# Mutating a nanobody against a TNase-like domain

The target is a TNase-like domain-containing protein, and the sequence shown may be only one domain of it. The binding site spans a helix, the neighbouring strand edge and nearby loops.

Target sequence: MTLNNKLYIFKARVLRVIDGDTLEMRIDLGFHTHTVRKVRLLGVDTPERGQVNYNEAKAFTTGTVLGKDVYVQTYQADAFGRYLADVWYQEGDNEFRLSHELSNRGLVKQGSKWNEEDE

Starting nanobody: QLQLVESGGGLVQAGGSMRLSCAASGTGEIGYMGWHRQAPGKQRELVARILYGWTEYDDSVKGRFTISRDNTKNTVYLQMNSLKVEDTAVYYCAATTAKEGGYSVDAKEYWGQGTQVTVSS

The predicted pose of the binder on its target:
């Protein structure tokens, strides 16, 4: 396992779910330092308002992580100031990637293709 | 502001079934709706909640209780089957509001008046 795969991973608390692939969270940077940022899930594209499964994707993300502690791995900010990120959560003894779970449930835009996330 | 009106409680024998209803009225987009219960001397506990197709149940009621929601009427239902004496409690309907820009941890929670469910052996 290389150090590059471990960079920019933080503990975070999910404060708001804006839609299925867009969250706002308080990110623990260490040293008693926190930041509140919007993140956009890498590797998925969930439905927009008015599209099929918009509410279902938003509900899944909300029910799964809202108000919970997660791990976030950040990459770069987009043009809207949101950070592209992976989000990992735990249920029981198991660890899950949120983007993967949305994709597996078909909670993505109809007719859209998404690429597998690079490792 | 939301107002929640519960109905459907009462007395039932163990092994029996009961359906609770809760209608929400007021302004704003409704987020979660669900049911909590409080047995004598205990804290109020989540029983079930629903947000669109996403549901969550307390382990003690899985397989016996089913929550459903009619979004056009903003009404949530709790179908309770195979009732046990330990299900005896006051059942409270609860709902949160959503607002433009998503569902937030600080959303206000609204509660009904409670309805007594008593399961006799």
């Amino acid at each position: 396992m290389t150090l590059n795969n471990k960079l920019y991973i933080f503990k975070a608390r999910v404060l708001r779910v804006i839609d299925g692939d867009t969250l706002e969270m308080r990110i623990d940077l260490g040293f008693h330092t926190h930041t509140v940022r919007k993140v956009r899930l890498l590797g998925v594209d969930t439905p927009e308002r008015g599209q099929v499964n918009y509410n279902e994707a938003k509900a899944f993300t909300t029910g799964t992580v809202l108000g919970k502690d997660v791990y976030v791995q950040t990459y770069q900010a987009d043009a809207f100031g949101r950070y592209l990120a992976d989000v990992w959560y735990q249920e029981g003894d198991n660890e899950f990637r949120l983007s993967h779970e949305l994709s597996n449930r078909g909670l993505v835009k109809q007719g859209s293709k998404w690429n597998e996330e690079d490792e | 502001q939301l107002q929640l009106v519960e109905s459907g409680g009462g007395l039932v024998q163990a092994g029996g079934s009961m359906r609770l209803s809760c209608a929400a009225s007021g302004t704003g987009e409704i987020g979660y709706m669900g049911w909590h219960r409080q047995a004598p001397g205990k804290q109020r506990e989540l029983v079930a909640r629903i947000l669109y197709g996403w549901t969550e149940y307390d382990d003690s009621v899985k397989g016996r209780f089913t929550i459903s929601r009619d979004n056009t009427k903003n009404t949530v239902y709790l179908q309770m089957n195979s009732l046990k004496v330990e299900d005896t409690a006051v059942y409270y309907c609860a709902a949160t509001t959503a607002k433009e820009g998503g569902y937030s941890v600080d959303a206000k929670e609204y509660w009904g008046q409670g309805t007594q469910v008593t399961v006799s052996s």

All structures and binding effects here come from computer modelling, not from measurement. Residues are numbered sequentially along each chain, not by an antibody scheme.

The nanobody's Y32 in CDR1 and its L51, Y52 and W54 in CDR2 rest on the target helix, between N55 and G63. In CDR3, Y103 and V105 form backbone hydrogen bonds with target strand residues V17 and L15, respectively. Each design is made from, and compared with, the best so far, called the template.

1. W54→S replaces the CDR2 tryptophan that lies against A59, F60 and G63 of the target helix. Computed binding goes down sharply, and the nanobody can no longer be placed reliably. Alanine and glycine leave room on a helix for a broad ring, and serine is probably too small and polar to cover that patch.

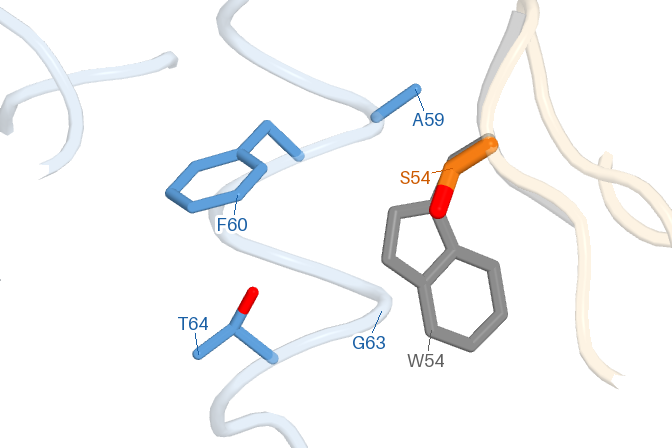
W54→S on the template's pose near target A59, F60 and G63, with the old side chain gray, the new one orange and target residues blue. These views use one predicted model apiece and draw its polar contacts as dashes; only those that persist from model to model count as bonds in the text.

2. S104→Y enlarges a CDR3 residue that touches target R16. The mutation is predicted to impair binding severely. No dependable pose emerges, so the cause is uncertain, although the loop in this template may be unable to accommodate the ring.

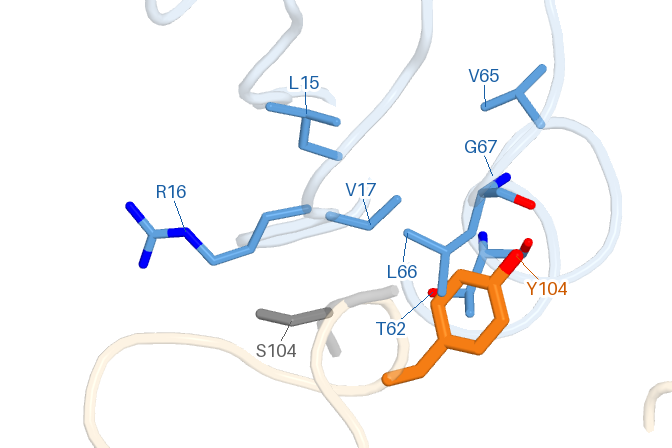
S104→Y on the template's pose, near target L15, R16 and L66.

3. Y32→W + S104→K changes the nanobody residues touching target T62 and R16, respectively. The pair is expected to reduce affinity greatly, and the modelled complex is unreliable. Lysine could repel the arginine, or tryptophan could crowd the helix, but their effects cannot be separated.

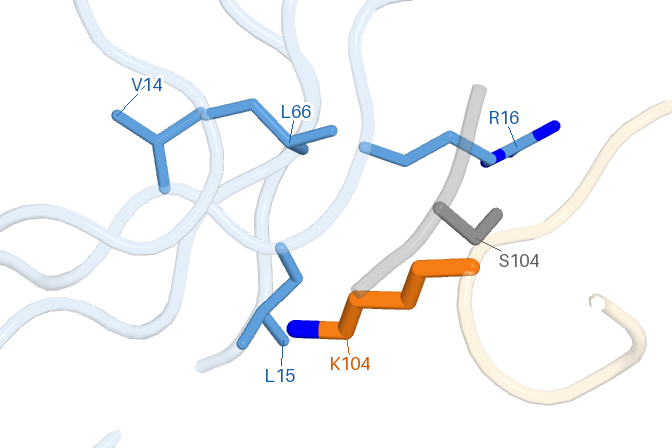
S104→K on the template's pose, near target V14, L15, R16 and L66.

4. G102→E adds a side chain where CDR3 only grazes target V17, I18 and K58. Computed binding goes up, and this design becomes the template. E102 lies against target R16 and I18 and forms a salt bridge with R16, while the backbone of nanobody G101 switches its hydrogen bond from target R16 to K58. Pairing the charge and covering more of the strand probably account for the gain.

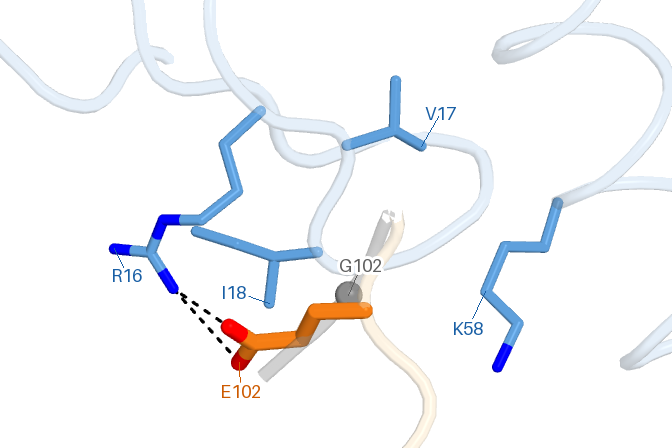
G102→E with target R16, V17, I18 and K58.

5. G53→S + S104→Y alters a CDR2 glycine with no lasting target contact and the CDR3 serine beside target R16. Together they are predicted to improve binding, and both are carried forward. Y104 rests on R16 and S53 brushes target E56. Nanobody V105 now reaches target G67, Y52 settles against target A59, and E102 keeps its salt bridge but loses its close packing with R16. The same tyrosine was strongly disfavored in design 2, so its effect appears to depend on E102, S53 or both.

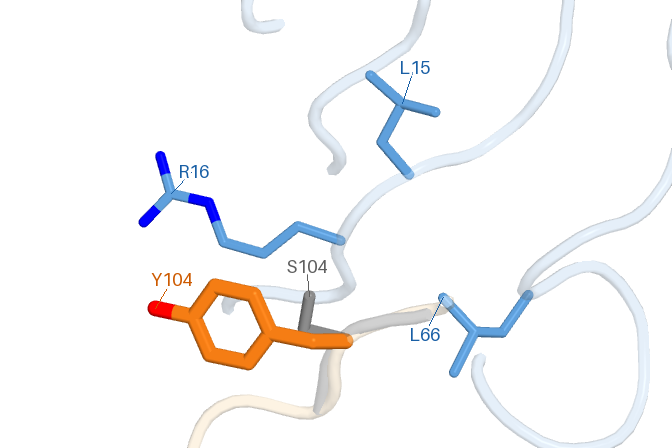
S104→Y with target L15, R16 and L66.

6. E100→D shortens an acidic CDR3 residue that only skims target R49. This is expected to enhance affinity, and D100 joins the template. Its contact with R49 remains marginal, so the contacts do not explain the gain.

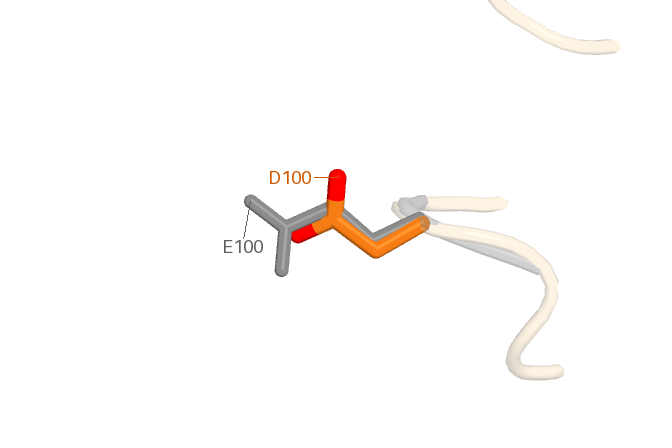
E100→D, with no target residue close enough to be drawn.

7. G101→E replaces the CDR3 glycine whose backbone hydrogen-bonds to target K58. Computed binding is essentially unchanged, and the template keeps glycine. E101 retains that bond while adding salt bridges to target R49 and K58 and a hydrogen bond to target Y54. The costs of stripping water from the charges and losing glycine's backbone freedom may offset these additions.

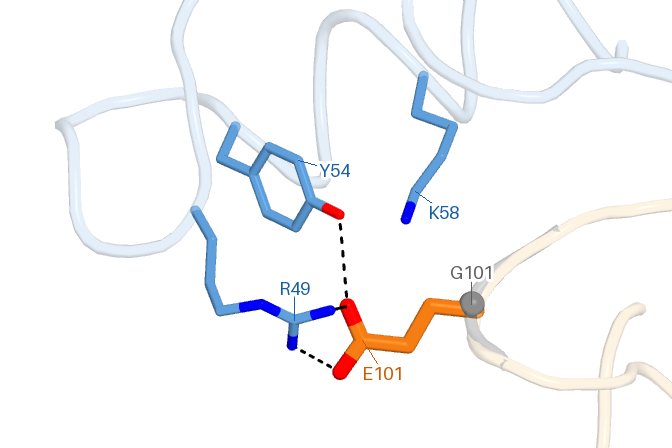
G101→E with target R49, Y54 and K58.

8. G101→W puts a bulky ring at the same position beside target K58. It is expected to hurt binding badly. The backbone hydrogen bond survives and W101 lies against target R49, so lost contacts are not the explanation. Since glutamate is tolerated, the trouble may be tryptophan's bulk or its hydrophobicity in charged surroundings.

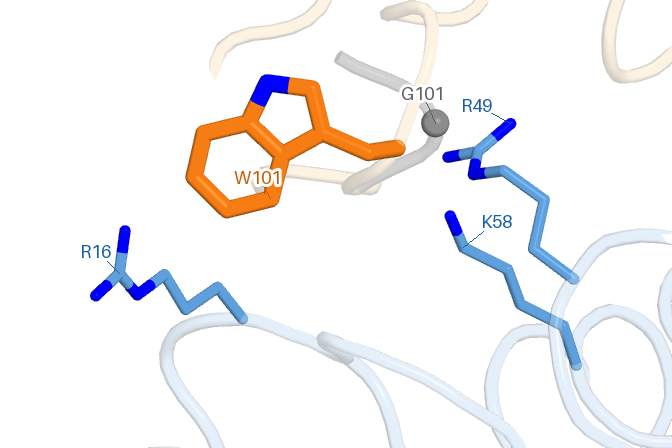
G101→W with target R16, R49 and K58.

9. Y32→F + L51→N changes two nanobody residues on the target helix: Y32 touches T62 and hydrogen-bonds to the G63 backbone, while L51 touches A59 and T62. Predicted binding stays about level, and neither mutation is kept. F32 loses the hydrogen bond but contacts A59, T62 and G63, whereas N51 retains only A59. Elsewhere, nanobody Y52 gains a hydrogen bond to target N55 and contact with E56, and Y104 hydrogen-bonds to target R16. Gains and losses plausibly cancel.

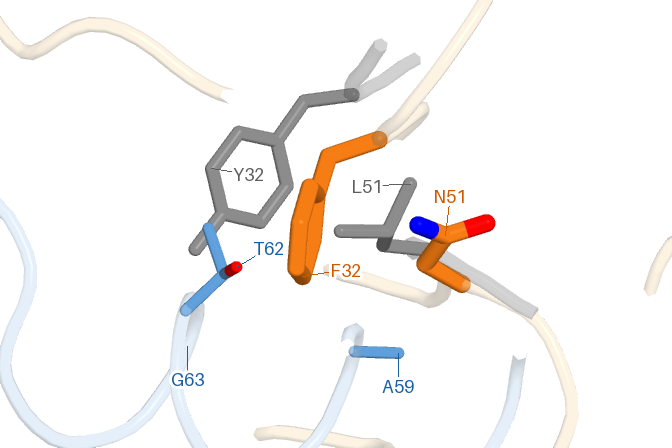
Y32→F + L51→N with target A59, T62 and G63.

10. Y52→L swaps the CDR2 ring that covers target N55 and A59 for a branched aliphatic side chain. Computed binding goes down steeply. Leucine touches the same two residues, so the contacts give no clear reason. Tyrosine's flat face or hydroxyl may suit this partly polar stretch of helix better.

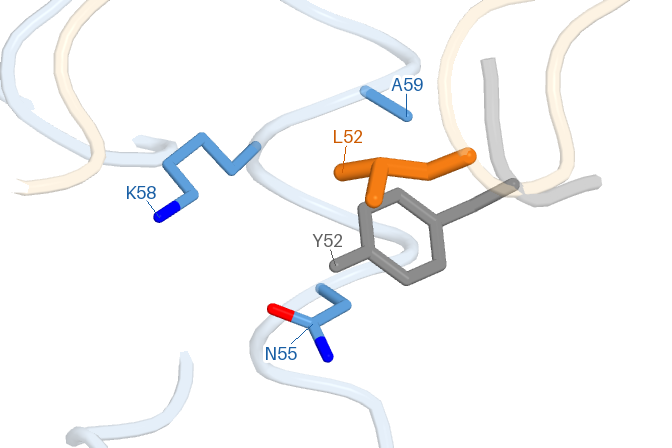
Y52→L with target N55, K58 and A59.

11. Y103→G removes a CDR3 ring that lies against target K58 and T62, at a position whose backbone pairs with target V17. A large loss of affinity is expected, and no trustworthy pose is found. The tyrosine bridges strand and helix, and glycine probably both gives up the helix contact and loosens the loop.

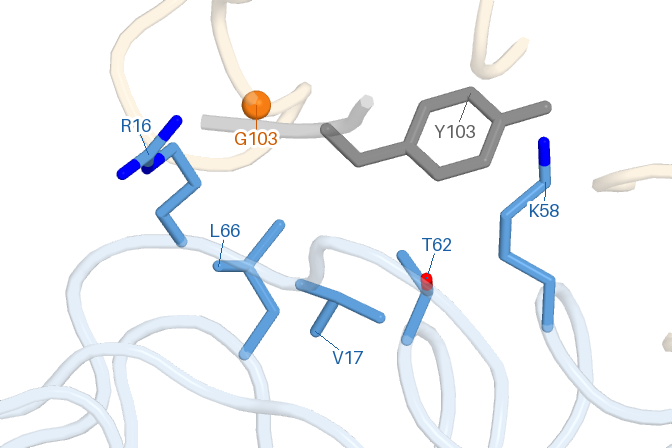
Y103→G on the template's pose, near target V17, K58 and T62.

12. K99→R exchanges basic residues at a CDR3 position without persistent target contact. The mutation is predicted to leave binding much as it is, and the template keeps lysine. Arginine also finds no steady partner and preserves the charge, which likely explains the neutral result.

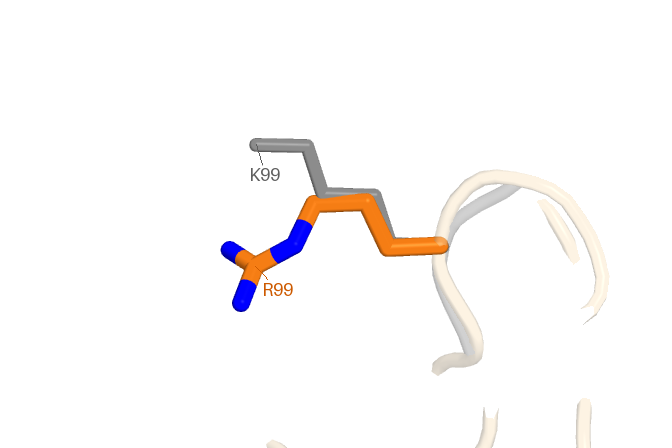
K99→R, with no target residue close enough to be drawn.

13. Y103→I substitutes a branched hydrophobic residue for the ring against target K58 and T62. This is predicted to impair binding greatly, and the nanobody's placement becomes uncertain. Isoleucine is well suited to strands, so hydrophobicity and strand preference alone appear insufficient here.

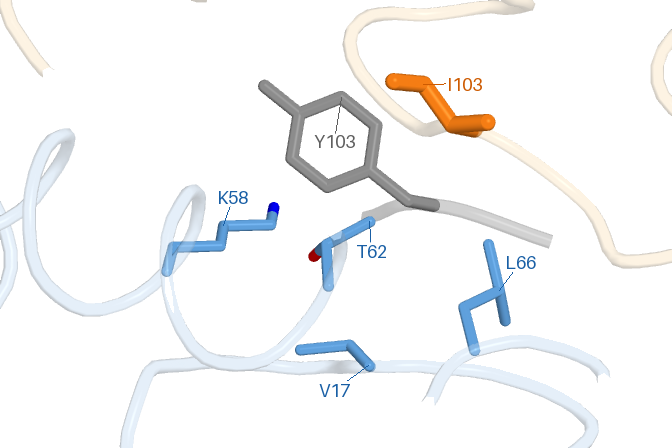
Y103→I with target V17, K58, T62 and L66.

14. L51→R + Y103→R replaces the leucine touching target A59 and T62 and the tyrosine linking target V17, K58 and T62. Computed binding goes far down, with no credible pose. Positive charges near K58 may be unfavorable, and the loss of the ring could be enough, but neither mutation is tested alone.

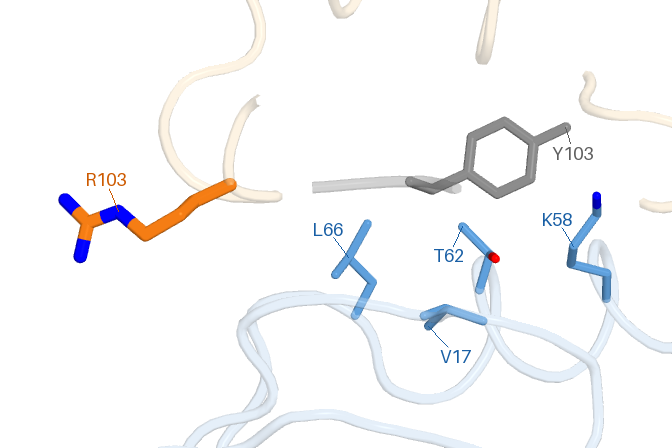
Y103→R on the template's pose, near target V17, K58, T62 and L66.

15. Y103→N puts a small amide in place of the ring that meets target K58 and T62. It is expected to reduce affinity drastically, and the complex again lacks a well-defined arrangement. Asparagine is probably too short and polar to reproduce tyrosine's packing.

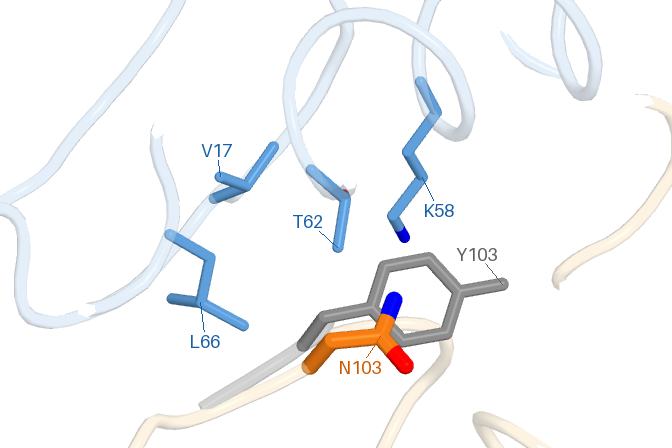
Y103→N with target V17, K58, T62 and L66.

16. Y103→H offers a smaller aromatic ring where tyrosine contacts target K58 and T62. Computed binding goes down by a wide margin. Histidine nevertheless keeps both contacts and the backbone bond to target V17. A ring may be enough to preserve the pose, while this smaller, more polar one probably fills the space less well.

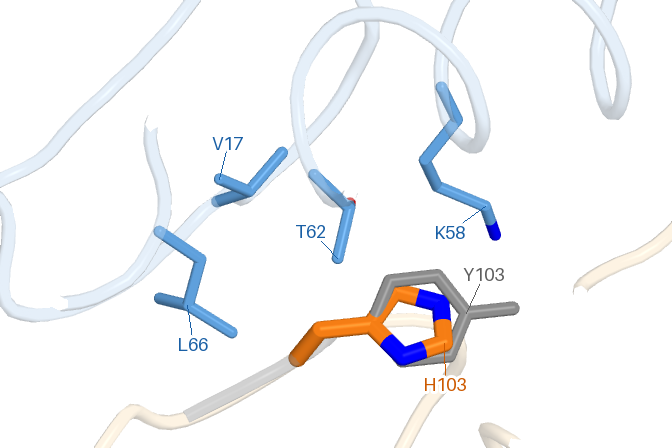
Y103→H with target V17, K58, T62 and L66.

17. Y32→L + Y104→D replaces two nanobody tyrosines, the first contacting target T62 and G63 and the second target R16. The combination is expected to hurt binding greatly. L32 makes no stable contact, and D104 only grazes target L15, R16 and L66, forming no salt bridge despite its charge. Lost packing at either or both positions is the likely cause.

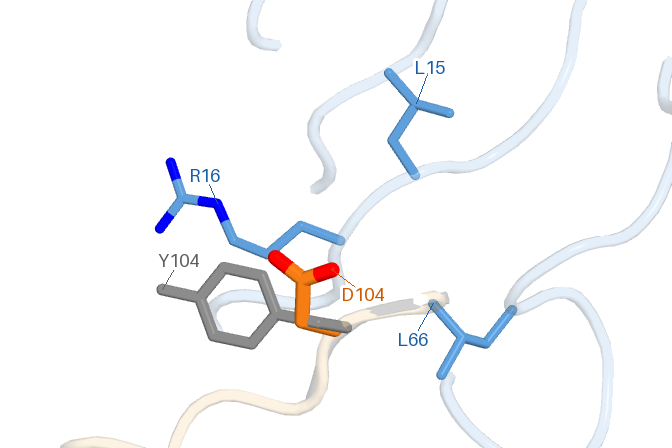
Y104→D with target L15, R16 and L66.

18. Y52→R + E102→D changes the tyrosine on target N55 and A59 and shortens the glutamate that engages target R16 and I18. Affinity is predicted to fall sharply. R52 keeps both helix contacts, D102 retains the salt bridge and touches R16 and I18, and nanobody Y104 gains a hydrogen bond to R16, so the contacts do not account for the loss. Design 10 makes removal of the Y52 ring a plausible cause, but the shorter acid may contribute.

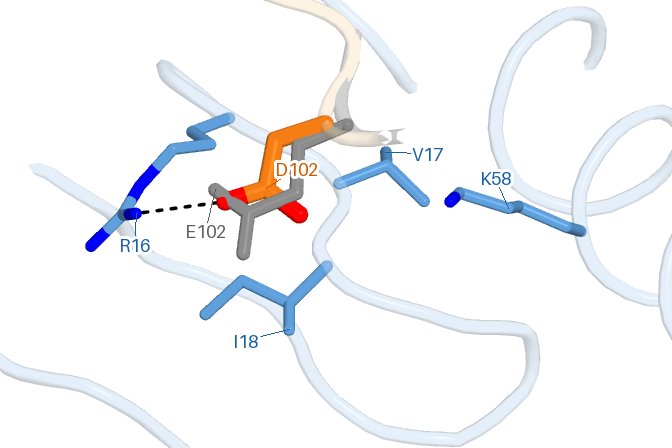
E102→D with target R16, V17, I18 and K58.

The best overall is design 6, which carries G53→S + E100→D + G102→E + S104→Y. It is predicted to bind far better than the starting nanobody, and its interface is modelled with confidence.

Final sequence: QLQLVESGGGLVQAGGSMRLSCAASGTGEIGYMGWHRQAPGKQRELVARILYSWTEYDDSVKGRFTISRDNTKNTVYLQMNSLKVEDTAVYYCAATTAKDGEYYVDAKEYWGQGTQVTVSS

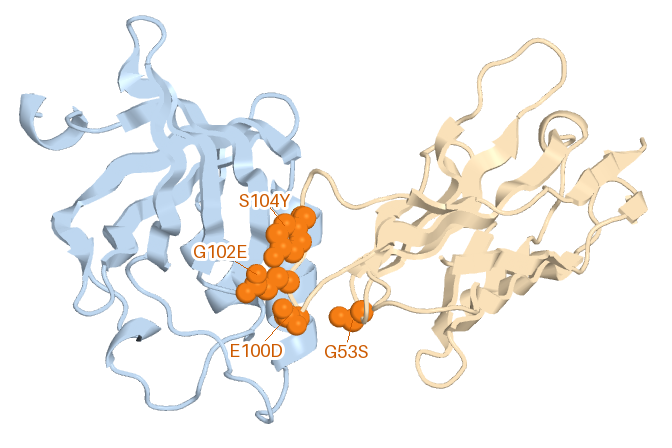
The final complex, with the target pale blue, the nanobody pale orange and side chains that differ from the start as orange spheres.

The predictions favor a binder that covers the target helix with aromatic rings and pairs its CDR3 backbone with target L15 and V17. Nanobody W54 over target A59, F60 and G63, Y52 over N55 and A59, and Y103 against K58 and T62 each outperform every replacement tried. Nanobody V105 adds hydrophobic contact with target L15, L66 and G67. Around target R16, the favored arrangement is glutamate at binder position 102 with tyrosine at 104, the latter supported only alongside E102 and S53. Aspartate is preferred to glutamate at 100, for reasons that remain unclear.

The binder tolerates K99→R, G101→E and Y32→F + L51→N without predicted gain. The predictions argue against giving up the native rings at 52, 54 or 103, placing tryptophan at 101, or removing the rings at 32 and 104 together. On this surface, side-chain shape appears to matter even where a replacement touches the same target residues.